Target, bacterial small ribosomal subunit protein bS20: MANTRSALKRIRSSEKKRQRNRIFRSSARTYVKKARQLITEQGRTQESEAAVRQAISALDKAAQKGVIHTNNAARRKSRLMKMLNQEAGGY

Starting design, a 67-residue minibinder: SEEKEIRREMKKIVREMDKILDKAEDELREIRKRIGEKGSKDYKKVNKMIKAVFKPLDAVWDIEWGL

Modelled complex:
């Protein structure tokens, strides 16, 4: 009985973590995609800059929660900033 | 273990794919900048090529997260 109850508790806890991870992962992915698209279509604008800030925040949250490695988050943030900075010299 | 080594090698391959795609995007954006004229045929074509890189990059990201 104790082993069965402990197993059920671990299963429920694992499912809750998996759902939380999907939320943070999906959010980070969505914001990064939107930021990338806006940079590509508009270059460096107030809208694309705001989208990049939102994507960075989502990546930081995902890394903080352990959903992605901090190195992965850093790489994605660096790429967004590089893309944005490449457009800054577009005048 | 062999399973750990295989997973480590899978992560390395995914990272290499990511680097190749990222480099391709960078070079395309550099070419687009050199073209400069936003309405030109060449600019529009390179912009389409940049967007075409997004789908495989997203796929690599999804695989990387699954590892």
């Amino acid at each position: 009985m104790a082993n069965t109850r402990s197993a059920l508790k671990r299963i429920r806890s694992s499912e809750k973590k998996r759902q939380r991870n999907r939320i943070f992962r999906s959010s980070a992915r969505t914001y990064v995609k939107k930021a990338r698209q806006l940079i590509t279509e508009q270059g460096r604008t107030q809208e694309s800059e705001a989208a990049v800030r939102q994507a960075i925040s989502a990546l930081d949250k995902a890394a903080q929660k352990g959903v992605i490695h901090t190195n992965n988050a850093a790489r994605r943030k660096s790429r967004l900033m590089k893309m944005l900075n490449q457009e800054a010299g577009g005048y | 273990s062999e399973e750990k080594e295989i997973r480590r090698e899978m992560k390395k391959i995914v990272r290499e794919m990511d680097k190749i795609l990222d480099k391709a995007e960078d070079e395309l954006r550099e070419i687009r900048k050199r073209i400069g004229e936003k309405g030109s045929k060449d600019y529009k074509k390179v912009n389409k090529m940049i967007k075409a890189v997004f789908k495989p990059l997203d796929a690599v990201w999804d695989i990387e997260w699954g590892l």

The site is mostly helical and rich in positive charge. The target presents Arg29, Lys33 and Arg36 along one stretch, with Val32 and Thr40 among them, and Arg75, Arg76, Arg79 and Lys82 along another. The starting binder meets these with two helices. The first carries Asp18, Asp22 and Asp26, while the second mixes acidic side chains with Phe54, Trp61 and Trp65. All structures and binding effects here are computed from modelled interfaces, and none is measured.

Round 1 makes the replacement p.Phe54Leu, and predicted binding is much weaker. Phe54, on the binder's second helix, rests against target Arg36 and Thr40. With leucine, the model finds no reliable placement for the binder, so there are no new contacts to compare. A flat ring may cover the long arginine side chain better than a smaller, branched group can.

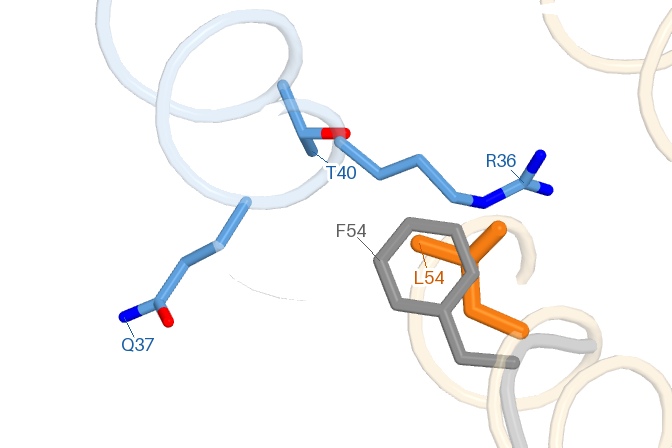
The p.Phe54Leu replacement near target Arg36, Gln37 and Thr40, with the old side chain in gray, the new one in orange and target residues in blue. In every panel, a dashed line is a polar contact in that particular model; a bond that most other predictions lack is treated as absent in the text.

Round 2 combines p.Glu25Tyr, p.Arg29Glu and p.Arg32Lys on the first helix, and is predicted to be strongly deleterious. Originally, binder Arg29 hydrogen-bonds to target Thr40 and lies against Met83, and both binder arginines form salt bridges with target Glu87. Binder Glu25 only grazes the target. The variant's binding mode is too uncertain to read. Reversing a charge beside Glu87 is a plausible cause, but the replacements cannot be separated.

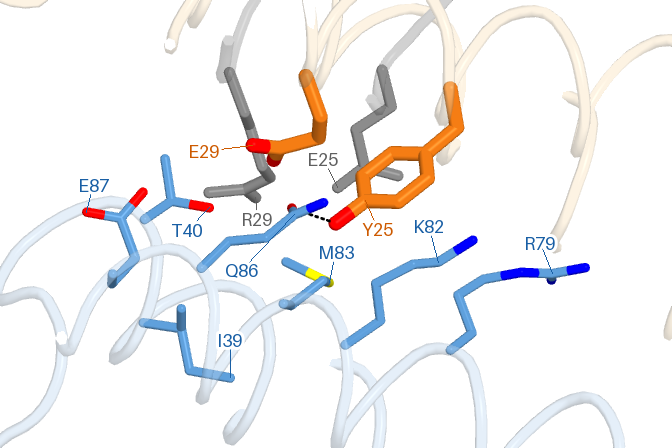
The p.Arg29Glu and p.Glu25Tyr replacements, with target residues including Thr40, Met83 and Glu87.

In round 3, p.Lys38Phe, p.Leu57Asn and p.Asp58Gly together reduce predicted binding. Glycine gives up the salt bridges from binder Asp58 to target Lys33 and Arg36. Binder Asn57 skims Arg36 as the leucine did, and the loop residue Phe38 gains only a faint contact with target Tyr91. Glycine's tendency to loosen helices could contribute, as could the accompanying loss of contact between binder Phe54 and target Thr40.

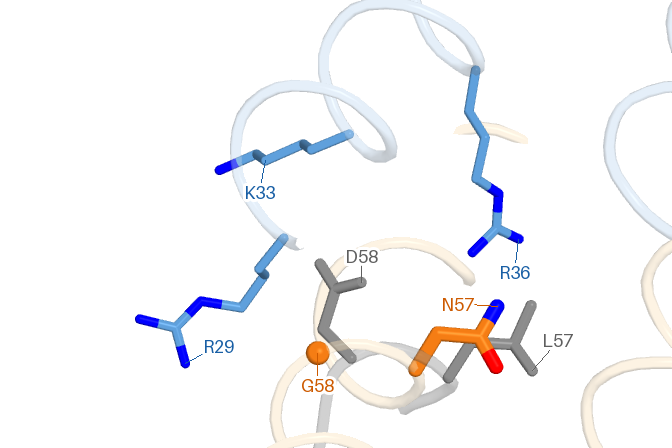
The p.Asp58Gly and p.Leu57Asn replacements beside target Arg29, Lys33 and Arg36.

Round 4 tests p.Phe54Tyr, which is expected to hurt binding. The ring stays against target Arg36, and its packing on Thr40 becomes a hydrogen bond. That bond may not repay the cost of taking a hydroxyl out of water, which suggests that an aromatic ring alone is not enough here.

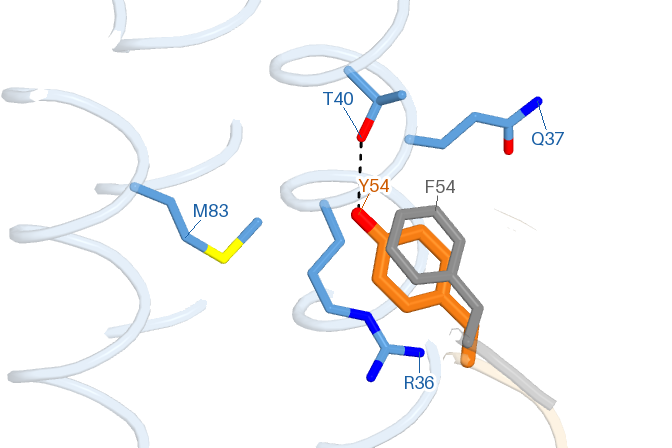
The p.Phe54Tyr replacement among target Arg36, Gln37, Thr40 and Met83.

With p.Trp65Asp in round 5, predicted binding is stronger. Trp65, near the end of the binder's second helix, lies against target Arg25 and Ile68. Aspartate keeps the Arg25 contact, no longer reaches Ile68, and forms a salt bridge with target Arg29. A small acid appears to suit this arginine-lined edge better than a bulky ring. This design becomes the current lead.

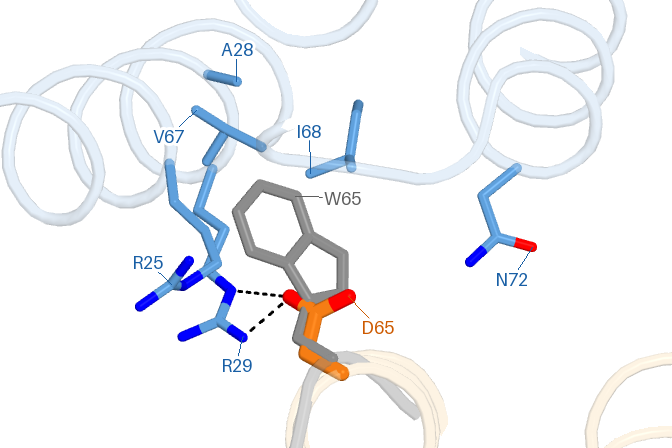
The p.Trp65Asp replacement, with target residues including Arg25, Arg29 and Ile68.

Round 6 introduces p.Asp18Glu, p.Glu25Asp and p.Lys33Arg on the first helix, and predicted binding is improved. Binder residue 18 keeps its salt bridge to target Arg75 but loses the one to Arg76, while residue 25 stays paired with Arg79. Binder residue 33 goes from brushing target Gln86 to having no consistent partner. Elsewhere, binder Asp22 gains a backbone hydrogen bond with target Arg79, and binder Asp65 meets Ile68.

Every charge is preserved, so the gain may reflect a finer fit, though the contacts single out no replacement. All three are carried into the current lead.

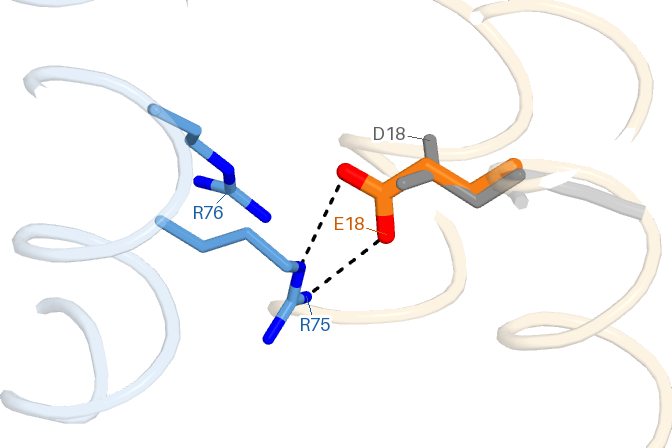
The p.Asp18Glu replacement beside target Arg75 and Arg76.

The round 7 replacement, p.Phe54Trp, is predicted to be roughly neutral. In the current lead, Phe54 packs against target Arg36. Tryptophan extends this to Gln37 and Thr40, while binder Lys51 loses its contact with Thr40. There seems to be room for a larger, mostly nonpolar ring, but no clear reward for it. Phe54 stays.

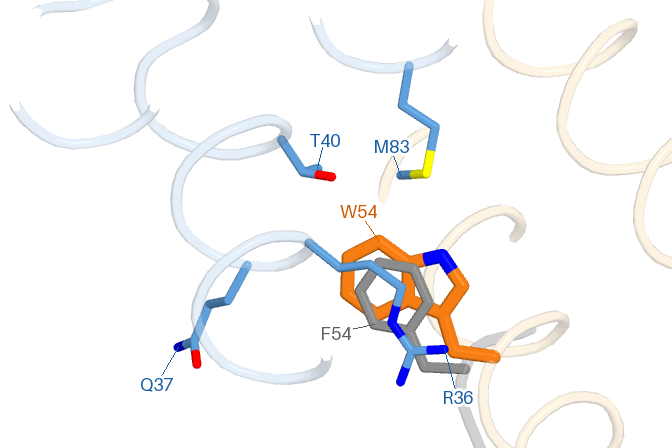
The p.Phe54Trp replacement with target Arg36, Gln37, Thr40 and Met83.

Round 8 brings p.Trp61Met and a large drop in predicted binding. On the binder's second helix, Trp61 spans target Arg29, Val32 and Arg76, whereas methionine retains only Arg76. Salt bridges also rearrange, with binder Asp25 and Asp26 losing target Arg79 and binder Glu18 gaining it. The broad indole probably helps seat the binder across both stretches of the site in a way that a flexible chain does not.

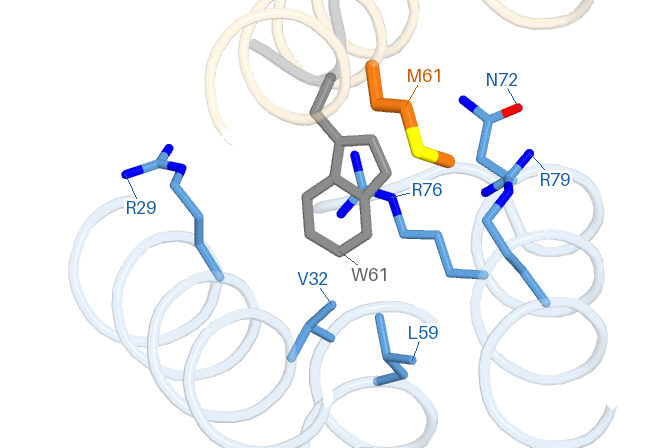
The p.Trp61Met replacement, with target residues including Arg29, Val32, Arg76 and Arg79.

In round 9, p.Glu18Lys is predicted to be strongly deleterious. Binder Glu18 forms a salt bridge with target Arg75, and lysine puts a positive charge against that same arginine. Binder Glu64 also loses its bridge to Arg75, although Asp22 picks one up. Exchanging attraction for repulsion is the likely explanation.

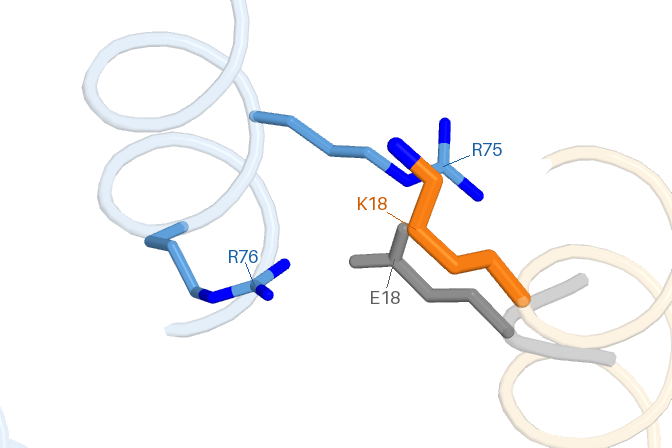
The p.Glu18Lys replacement next to target Arg75 and Arg76.

Round 10 applies p.Phe54Leu to the current lead, and predicted binding is weaker. Where phenylalanine sits firmly against target Arg36, leucine makes only glancing contact with Arg36, Thr40 and Met83. This supports the idea that the position needs a broad face as well as hydrophobic character.

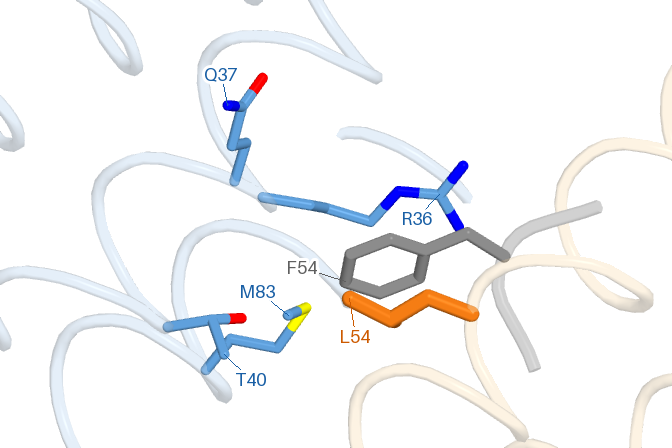
The p.Phe54Leu replacement near target Arg36, Gln37, Thr40 and Met83.

Round 11 makes p.Asp58Glu, which is expected to help binding. Binder Asp58 packs against target Arg29 and Lys33 and forms salt bridges with Lys33 and Arg36. Glutamate loses these and merely brushes Arg29, so its own contacts do not explain the gain.

Nearby, binder Phe54 now reaches target Val32, and binder Asp25 pairs with target Arg36, although binder Arg29 also comes close to that like charge. The benefit may come from this resettling, or from glutamate's greater preference for helices. Glu58 joins the current lead.

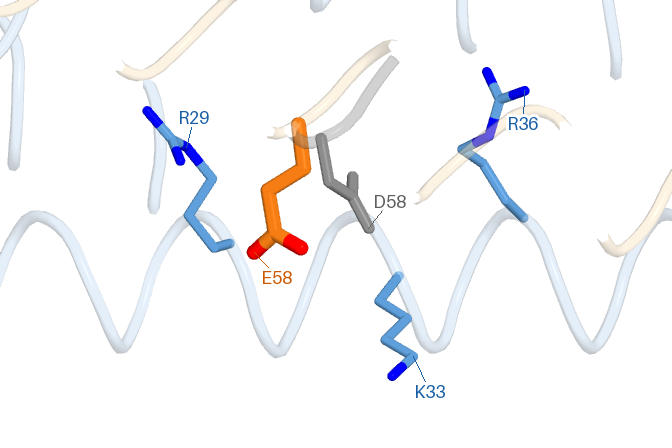
The p.Asp58Glu replacement beside target Arg29, Lys33 and Arg36.

For round 12, the replacements are p.Met10Leu, p.Tyr43Trp and p.Leu57Asp, and predicted binding is greatly reduced. Binder positions 10 and 43 make no lasting target contact before or after. Binder Leu57 only grazes target Arg36, while Asp57 forms salt bridges with Arg36 and Arg76. Meanwhile, binder Phe54 slips off target Val32. The new charge pairs do not ensure a better prediction, perhaps because one or more replacements disturb the binder's own packing.

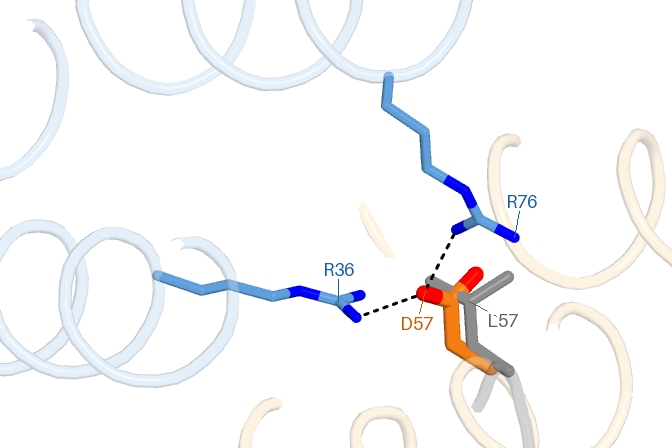
The p.Leu57Asp replacement with target Arg36 and Arg76.

Round 13 joins p.Lys4Glu, p.Leu57Asp and p.Asp62Val, giving far weaker predicted binding. In the current lead, binder Lys4 has no regular target partner, Leu57 lightly touches target Arg36, and Asp62 pairs with target Arg29. The variant cannot be placed on the target with confidence. Sharing p.Leu57Asp with round 12 makes that replacement a suspect, but neither round isolates it.

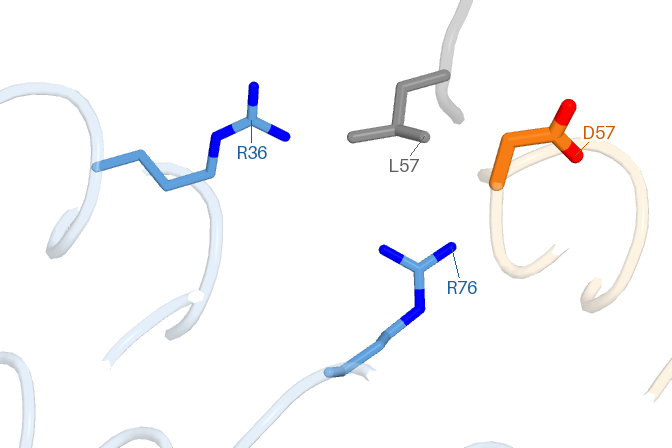
The p.Leu57Asp replacement alongside target Arg36 and Arg76.

In round 14, p.Trp61Gln is expected to hurt binding. Like methionine, glutamine keeps target Arg76 but loses Arg29 and Val32. Binder Phe54 also shifts from target Val32 and Lys33 toward Gln37. Both binder aromatics thus leave Val32, which suggests that Trp61 helps hold its neighbour in place.

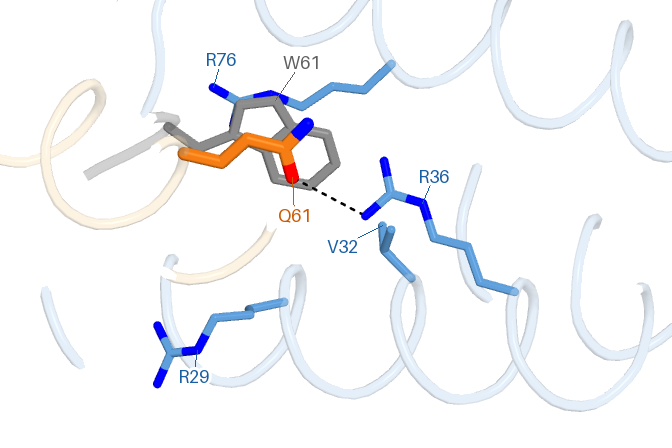
The p.Trp61Gln replacement among target Arg29, Val32, Arg36 and Arg76.

Round 15 returns to p.Phe54Leu, now alongside Glu58, and predicted binding falls sharply. Binder Phe54 covers target Val32, Lys33 and Arg36, while leucine holds only Arg36. Added contacts from binder residues 58, 62 and 65 do not compensate. Again, the smaller side chain appears unable to cover the patch.

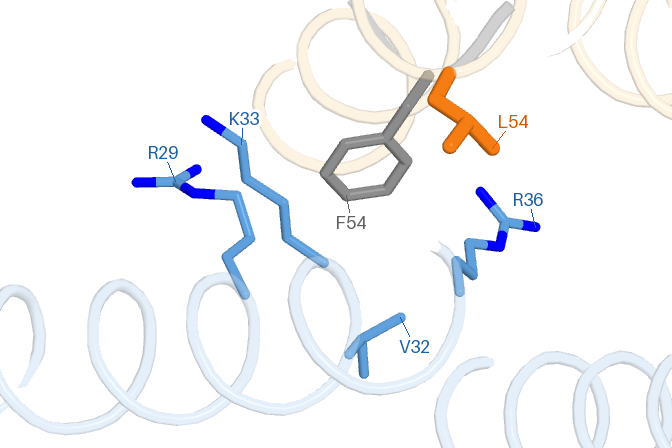
The p.Phe54Leu replacement with target Arg29, Val32, Lys33 and Arg36.

Round 16 combines p.Asn47Thr, p.Trp61Gln and p.Asp62Val, leaving predicted binding about unchanged. Binder residue 47 skims target Thr40 in either form. Gln61 again retains only target Arg76, and Phe54 shifts as in round 14. Binder Val62 trades a salt bridge with target Arg29 for packing against it, and binder Glu64 gains contact with Asn72.

Since p.Trp61Gln alone weakens predicted binding, its companions appear to offset it, possibly because valine restores some cover over target Arg29. Their separate effects are unknown, and the current lead is retained.

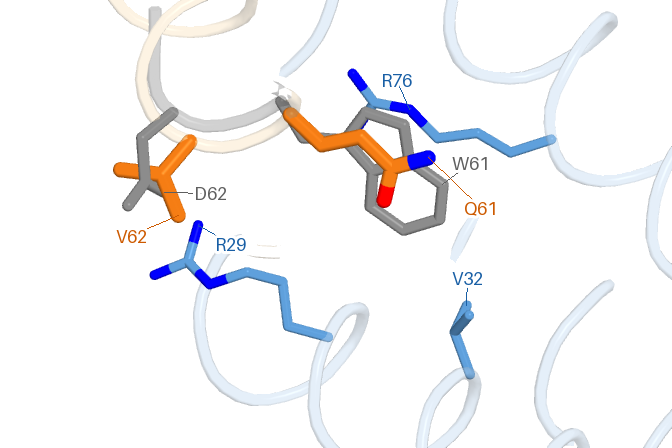
The p.Trp61Gln and p.Asp62Val replacements near target Arg29, Val32 and Arg76.

The best design overall comes from round 11 and carries p.Asp18Glu, p.Glu25Asp, p.Lys33Arg, p.Asp58Glu and p.Trp65Asp. Its interface is modelled with confidence, and its predicted binding is much stronger than that of the starting design.

Final design: SEEKEIRREMKKIVREMEKILDKADDELREIRRRIGEKGSKDYKKVNKMIKAVFKPLEAVWDIEDGL

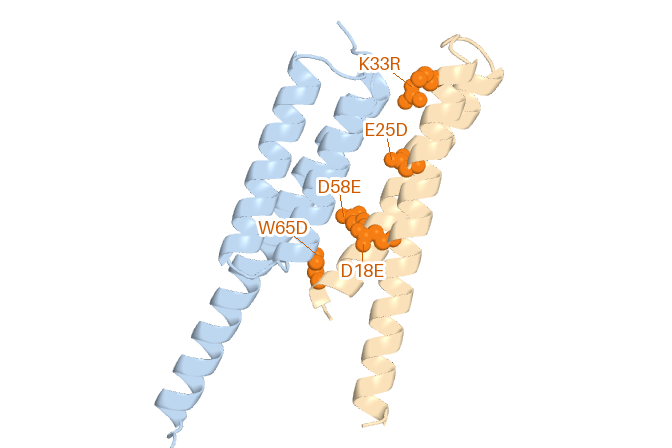
The whole final complex, with the target in pale blue, the binder in pale orange and the side chains that differ from the start as orange spheres.

For this target, the predictions favor an aromatic centre surrounded by acids. Binder Phe54 covers target Val32, Lys33 and Arg36, and binder Trp61 spans target Arg29, Val32 and Arg76. Position 54 prefers phenylalanine, with tryptophan comparable in the one setting tested. Position 61 prefers tryptophan, although changes elsewhere can offset its loss.

On the binder's first helix, Glu18, Asp22, Asp25 and Asp26 meet target Arg75, Arg79, Lys82 and Arg36, while binder Arg29, Arg32 and Arg33 hydrogen-bond to target Thr40 and Gln86. On the second, Asp62, Glu64 and Asp65 pair with target Arg29, Arg75 and Arg76. Aspartate is favored over tryptophan at binder position 65, and glutamate over aspartate at 58, despite making little direct contact.

The predictions argue against leucine or tyrosine at binder position 54, methionine or glutamine alone at 61, and lysine at 18. Replacing binder Leu57 with a polar residue, putting glycine at 58 or reversing the charge at 29 also calls for caution, though that evidence comes only from combined replacements. Even on so basic a target, extra salt bridges are not enough to improve predicted binding, and the favored arrangement keeps Val32 covered while the acids pair with the arginines around it.